# Fitting a nanobody to a charged PH domain surface

How does a binder grip a surface crowded with arginine and lysine? These flexible, charged side chains are comfortable in water, and a partner must compensate for any water it displaces. That is the problem at this site, made mostly of strands, on the PH domain-containing protein DDB_G0287875 from Dictyostelium discoideum.

All structures and binding effects here come from a computer model, not from measurement. Residues are numbered sequentially along each chain, without an antibody numbering scheme.

Target sequence: SKGKSGWLLRKRPGRYDKLYSVSKADKYLRLYENEDTDNDPLYELSLENSIIELKQDLHLQLTLGNSERYIFTHESESEIVSWAQELQATMN

Starting nanobody: AVQLQASGGGFVQPGGSLRLSCAASGFTFDTHEMGWFRQAPGKEREFVSVEDSSGRDIEYADSVKGRFTISRDNSKNTVYLQMNSLRAEDTATYYCARFDWKDDAMDIWGQGTQVTVSS

Structure prediction before any mutation:
């Protein structure tokens, strides 16, 4: 995998949070408050033993090996599909 | 069956503390966001707190910030609400609930536990 960076919307009760998301070959998905990735990420999510599912309404469900679950989407259908492909490729 | 059982309520003086527990069964607790709500007699149910599955992304109603703390213990399938500096206006039945992201709503509710704060 070549990695991927970009904005994702994370589903929370009653809202979506816009998070700058970075996937790299080290098999982590890092979620940042903004594009300044020199700051610490809000989350570092290990993709080891995770499950990636693209749900019927174009929401990406990520279930981590520790069973934490995160729900993401994007305004662009092609972008959320690209993220699903990138994360799956990174885990392989 | 999916169940949420809240406990830990009781009578307490103003300024006191209580810890509520909500034991979950019948579903994979670790993957779910959990919340607390309350309803005083004659009032609509109101939001108190919610946490994501990691326990790191937490929200509180303004009226309880700094006094209440939500937490979870995935090994016990339990979500907690630590209530400090209690006030008469905190008197209510407290409910725990499970968040369903597909409907953007709480889909399973506990039976509630009564908290009464009186001088």
């Amino acid at each position: 995998s070549k990695g991927k960076s970009g904005w994702l919307l994370r589903k929370r009760p009653g809202r979506y949070d816009k998070l700058y998301s970075v996937s790299k070959a080290d098999k982590y998905l890092r979620l940042y408050e903004n594009e300044d990735t020199d700051n610490d990420p809000l989350y570092e999510l290990s993709l080891e033993n995770s499950i990636i599912e693209l749900k019927q309404d174009l929401h990406l469900q990520l279930t981590l090996g520790n069973s934490e679950r995160y729900i993401f989407t994007h305004e662009s259908e092609s972008e959320i599909v690209s993220w699903a492909q990138e994360l799956q490729a990174t885990m392989n | 069956a999916v169940q949420l059982q809240a406990s830990g309520g009781g009578f307490v003086q103003p300024g006191g503390s209580l810890r509520l527990s909500c034991a979950a069964s019948g579903f994979t607790f670790d993957t779910h966001e959990m919340g607390w709500f309350r309803q005083a007699p004659g009032k609509e149910r109101e939001f108190v707190s919610v946490e994501d599955s990691s326990g790191r992304d937490i929200e509180y109603a303004d009226s309880v910030k700094g006094r209440f703390t939500i937490s979870r213990d995935n090994s016990k399938n339990t979500v907690y609400l630590q209530m400090n500096s209690l006030r008469a206006e905190d008197t209510a039945t407290y409910y725990c609930a499970r968040f369903d992201w597909k409907d953007d709503a709480m889909d399973i509710w506990g039976q509630g536990t009564q908290v009464t704060v009186s001088s």

Each design mutates the incumbent, the best nanobody so far, within its binding loops, CDR1 to CDR3.

## 1. What does H32D/S54N do across CDR1 and CDR2?

Predicted binding is far weaker, so the start remains the incumbent. There, binder His32 grazes target Arg69, and binder Ser54 rests against target Glu68. The mutant cannot be placed reliably, so its contacts offer no explanation.

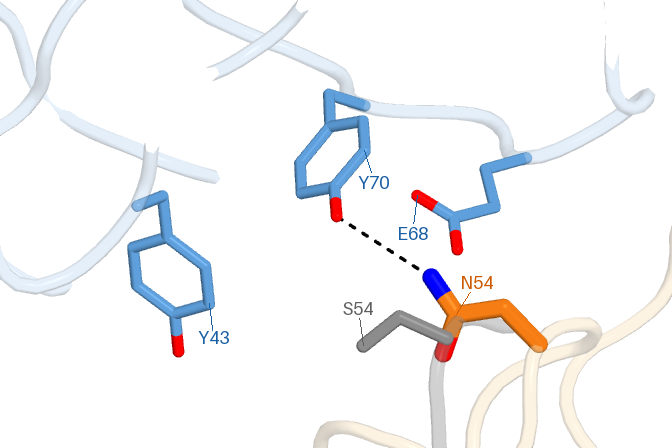
S54N is shown with the old side chain gray, the new one orange, and target Tyr43, Glu68 and Tyr70 blue. The close-ups each come from a single predicted structure, whose polar contacts are dashed; only those that persist from model to model count as bonds in the text.

## 2. How does H32D fare alone?

It is predicted to bind slightly worse and is dropped. Like histidine, binder Asp32 only brushes target Arg69, forming no salt bridge. Binder Asp30 gains a hydrogen bond to target Ser67, while binder Thr31 trades its backbone hydrogen bond to target Arg69 for a side-chain one. The mild penalty suggests that design 1 suffered mainly from S54N or from the combination.

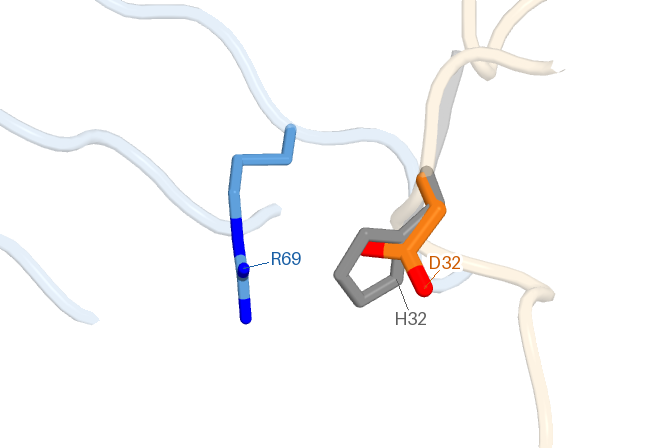
H32D is shown beside target Arg69.

## 3. What if D30Y/H32Y puts two aromatic rings in CDR1?

Predicted affinity falls, and the incumbent stays. Binder Tyr30 lies against target Ser67 as aspartate did, and binder Tyr32 scarcely reaches target Arg69. Binder Thr31 loses its packing with target Ser67, while binder Trp101 picks up target Asp57. The new rings seem to add bulk without finding new partners.

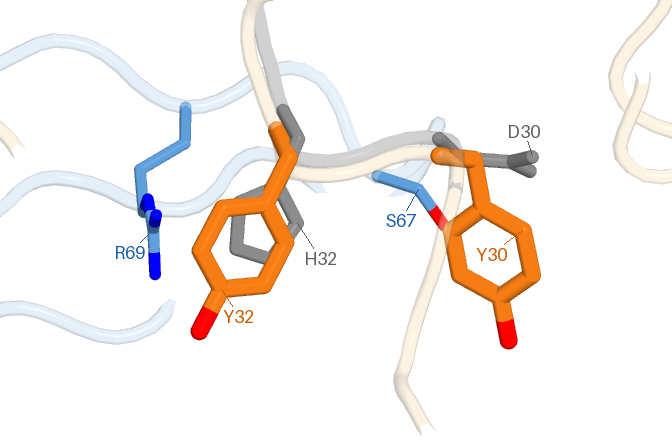
D30Y/H32Y appears with target Ser67 and Arg69.

## 4. What comes of H32Y/E51I, in CDR1 and CDR2?

This design is predicted to bind better and becomes the incumbent. Before and after, binder positions 32 and 51 only skim target Arg69 and Arg12, respectively, but binder Ser53 now packs against target Glu68. Replacing a charge with hydrophobic isoleucine may help seat CDR2, though neither mutation is tested alone.

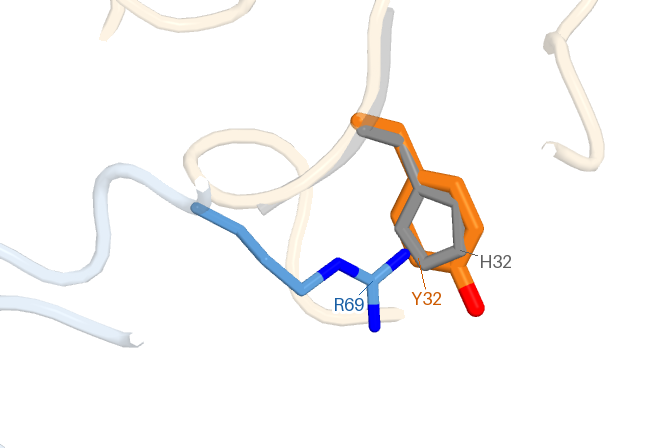
H32Y is drawn next to target Arg69.

## 5. What does removing a methyl group with T31S do in CDR1?

Predicted affinity rises, and the mutation is carried forward. Binder Thr31 leaned on target Ser67 and Arg69; serine keeps the Arg69 contact and hydrogen-bonds to the Ser67 backbone. Binder Glu33 gains packing with target Arg12 and Pro13, as does binder Glu59 with target Arg15. Losing threonine's branch may let the loop settle against the target strand.

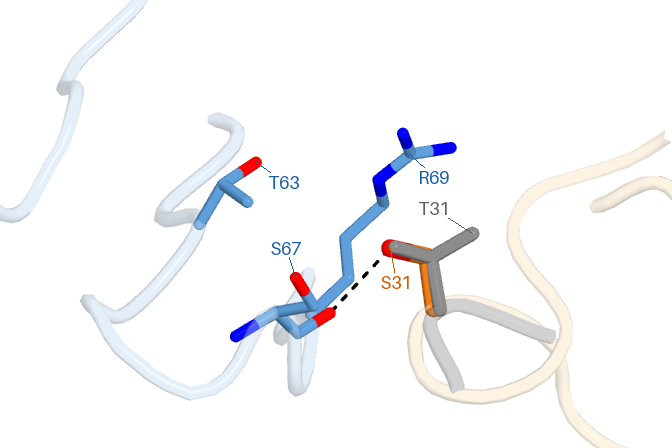
T31S is shown among target Thr63, Ser67 and Arg69.

## 6. How does CDR2 respond to S54Y/R56Y?

The pair is predicted to be very damaging and is discarded. In the incumbent, binder Ser54 sits at the fringe of target Tyr43, Glu68 and Tyr70, while binder Arg56 lies against target Tyr43 and hydrogen-bonds to the backbone of target Leu42. A ring at position 54 might crowd its neighbours, but there is no trustworthy mutant structure to check.

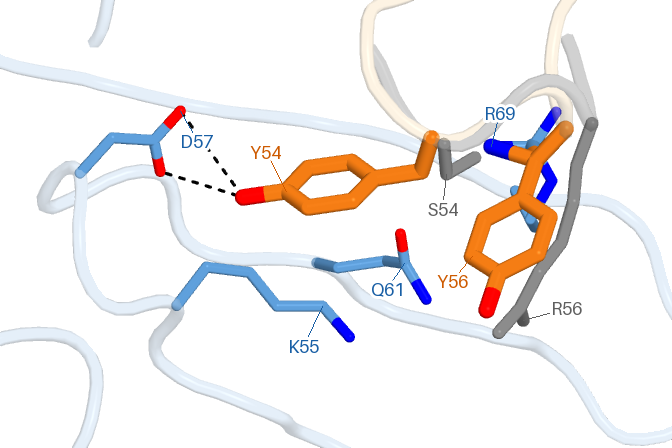
S54Y/R56Y appears with target Lys55, Asp57, Gln61 and Arg69, the old binder overlaid on the new pose.

## 7. What happens when D57N swaps a CDR2 acid for an amide?

The nanobody is predicted to bind far more weakly, so aspartate stays. Binder Asp57 forms salt bridges with target Arg10, Arg12 and Arg15, despite the like charge of target Asp17 nearby. Asparagine is similar in shape but neutral, and yields no dependable pose. The negative charge is probably what this arginine cluster needs.

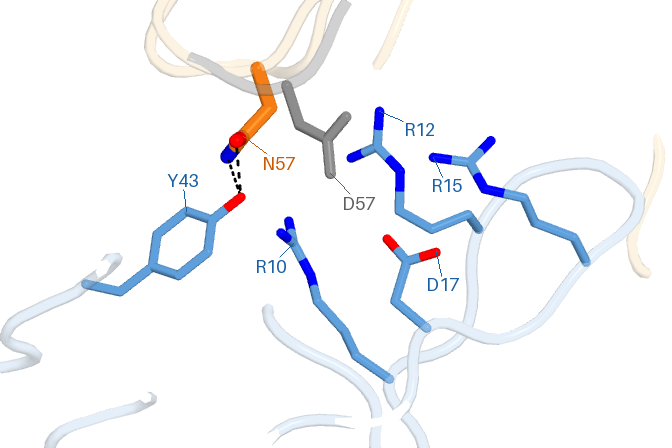
D57N is drawn with target Arg10, Arg12, Arg15, Asp17 and Tyr43.

## 8. What does R56S do one position earlier in CDR2?

Predicted binding is much weaker, and the incumbent stands. The model finds no convincing placement. Serine is probably too short to cover target Tyr43 as binder Arg56 does, so removing a positive charge need not help against a basic target.

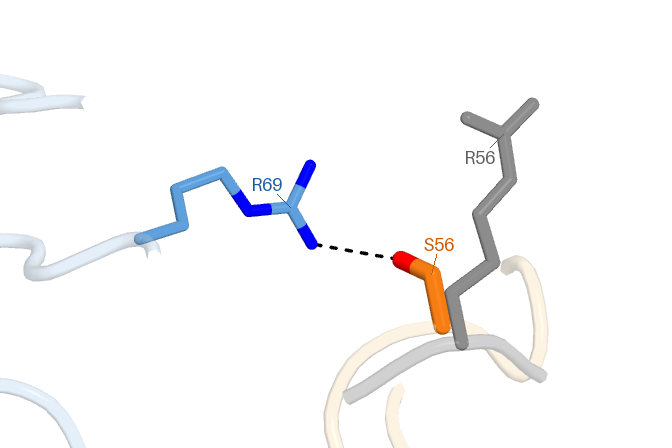
R56S is shown with target Arg69, the old binder laid onto the new pose.

## 9. How does F99D/M106V play out in CDR3?

Predicted affinity falls sharply, and neither mutation is kept. Binder Phe99 presses against target Arg12 and Pro13, whereas binder Met106 has no consistent partner. Aspartate would offer charge in place of a broad nonpolar face, plausibly a poor trade, but the mutant's pose is uncertain and the two effects cannot be separated.

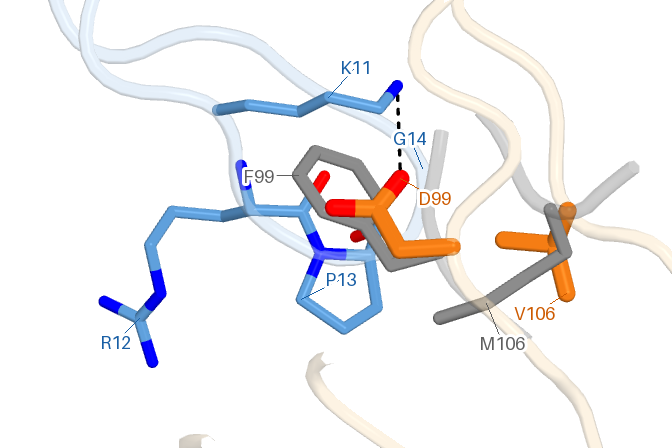
F99D/M106V appears with target Lys11, Arg12, Pro13 and Gly14, the old binder superimposed on the new pose.

## 10. What about D30N/M106F, in CDR1 and CDR3?

It is predicted to bind slightly more tightly and becomes the incumbent. Binder Asn30 retains aspartate's contact with target Ser67 and adds a hydrogen bond to the backbone of target Asn66; an amide can donate such a bond, which a carboxylate cannot. Binder Phe106 just reaches target Pro13. Either change could supply the small gain.

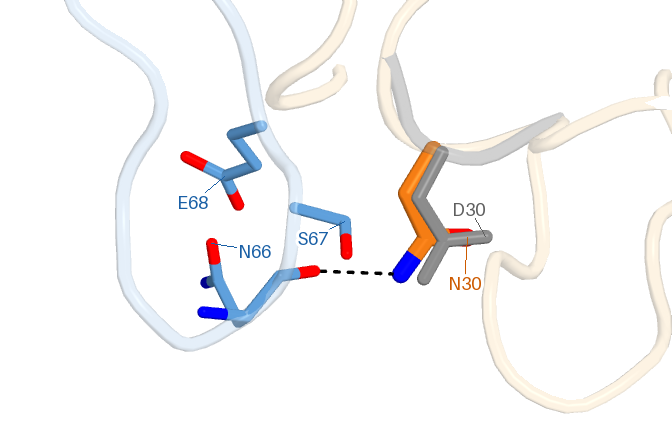
D30N is shown beside target Asn66, Ser67 and Glu68.

## 11. What follows from N30D/F99M in the same two loops?

This design is predicted to bind far worse and is set aside. Binder Asp30 loses the bond to target Asn66, and binder Met99 keeps target Pro13 but gives up Arg12. Despite some new packing elsewhere, binder Ser31, Glu33 and Ser53 also lose contacts. Since N30D only undoes part of a slightly favorable pair, the missing ring is the likelier cause, though it is not isolated.

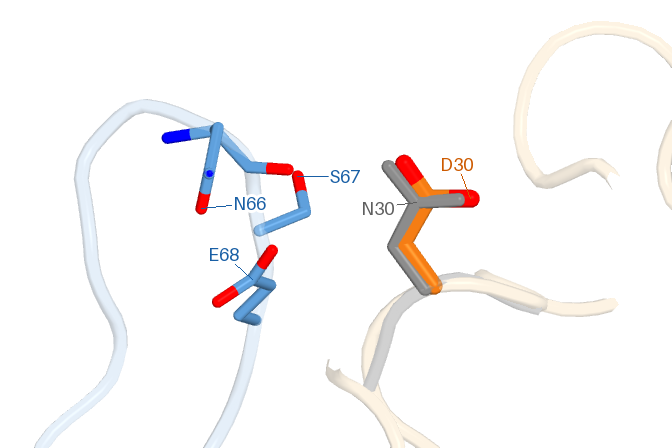
N30D is drawn with target Asn66, Ser67 and Glu68.

## 12. What if N30D/E33Q moves a negative charge along CDR1?

The move is predicted to be severely damaging, and the incumbent holds. Binder Glu33 ordinarily forms a salt bridge with target Arg12 and packs against it and Pro13. Glutamine cannot form that bridge, and N30D removes the amide that bonds to target Asn66. With no reliable pose, a need for charge at position 33 remains an inference.

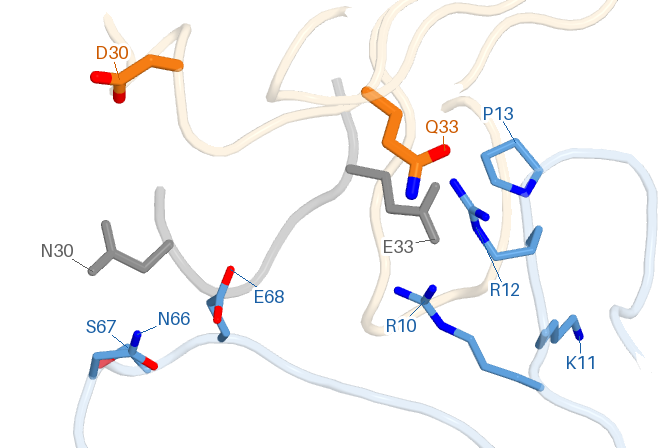
N30D/E33Q appears with target Arg10 to Pro13 and Asn66 to Glu68.

## 13. How does V50Q/D57W affect CDR2?

Predicted binding is far weaker, so both are dropped. The nanobody docks differently: binder position 50 grazes target Arg69 instead of Arg12 and Pro13, while binder Trp57 lies against target Thr63 and Arg69 and hydrogen-bonds to the Ser67 backbone. These contacts apparently cannot replace the lost salt bridges, consistent with design 7.

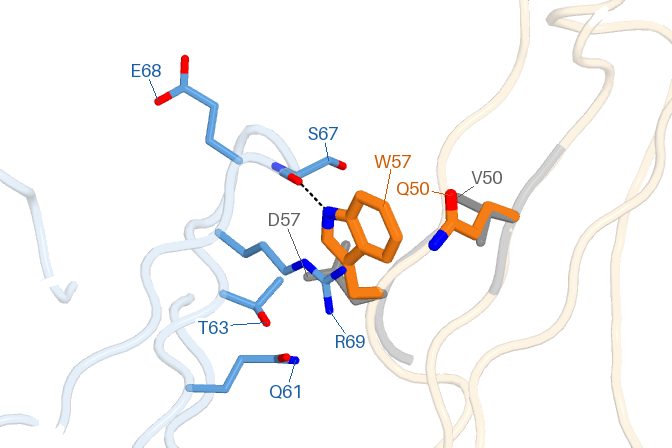
V50Q/D57W is shown with target Thr63, Ser67 and Arg69, the old binder overlaid on the new pose.

## 14. What does the larger side chain of S31Y do in CDR1?

It is predicted to be tolerated, with about the same affinity, and serine stays. Binder Ser31 hydrogen-bonds to the backbone of target Ser67. Tyrosine instead packs against Ser67, keeps touching target Arg69 and bonds to it through its own backbone. Binder Trp101 loses a hydrogen bond to target Gln61. Small size alone therefore seems not to explain design 5.

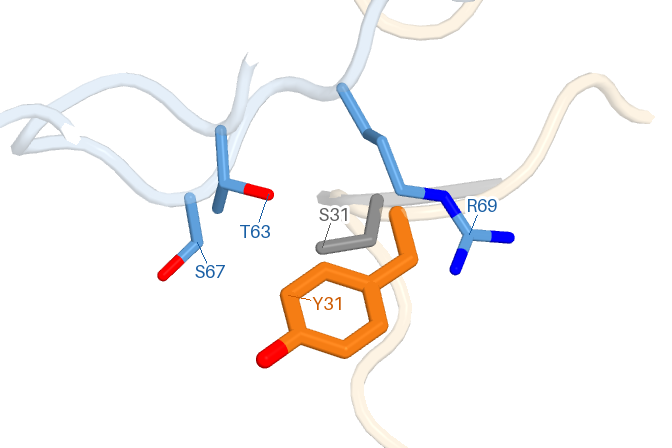
S31Y is drawn among target Thr63, Ser67 and Arg69.

## 15. How does R56Y fare alone in CDR2?

Predicted affinity is essentially unchanged, and the incumbent is retained. Binder Tyr56 preserves arginine's packing with target Tyr43 and extends it to Leu42, while binder Asp57 loses its backbone hydrogen bond to target Arg12. Alongside R56S, this suggests that packing matters more than charge here. It also points to S54Y, or the combination, as the trouble in design 6.

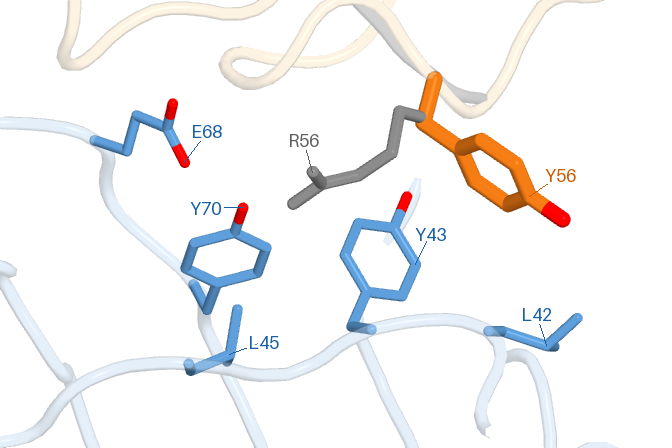
R56Y appears with target Leu42, Tyr43, Leu45, Glu68 and Tyr70.

## What this target wants from a binder

The best overall is design 10, which carries D30N/T31S/H32Y/E51I/M106F and is predicted to bind far better than the start.

Final nanobody: AVQLQASGGGFVQPGGSLRLSCAASGFTFNSYEMGWFRQAPGKEREFVSVIDSSGRDIEYADSVKGRFTISRDNSKNTVYLQMNSLRAEDTATYYCARFDWKDDAFDIWGQGTQVTVSS

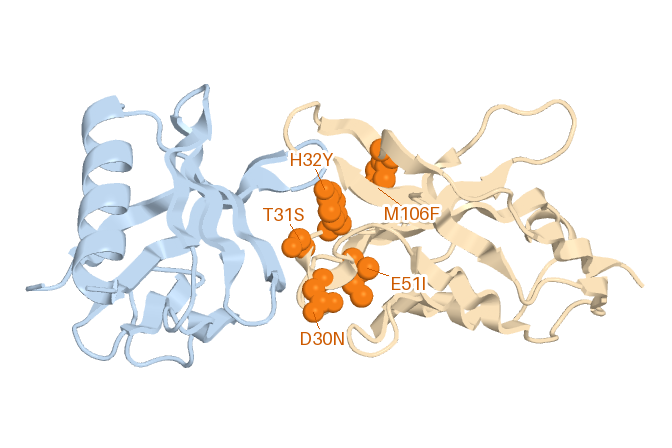
The final complex is shown with the target pale blue, the binder pale orange and side chains that differ from the start as orange spheres.

The predictions favor acids facing the target's basic stretch. Binder Asp57 engages target Arg10, Arg12 and Arg15, and binder Glu33 pairs with target Arg12. Binder Asp52 and Asp104 bridge to target Arg10 and Lys11, respectively, though neither is varied.

They also favor broad packing surfaces: an aromatic ring at binder position 99 against target Arg12 and Pro13, and arginine or tyrosine at binder position 56 against target Tyr43. Binder Trp101, also unvaried, covers target Lys55, His59 and Ile71. Along target Asn66 to Arg69, the preferred binder has asparagine at 30 and serine or tyrosine at 31. Binder Tyr32, Ile51 and Phe106 make little contact and are supported only as parts of pairs.

On the binder, the predictions argue against neutralizing Asp57 or shrinking position 56 to serine. Less directly, paired mutations warn against neutralizing Glu33, removing the Phe99 ring or enlarging Ser54.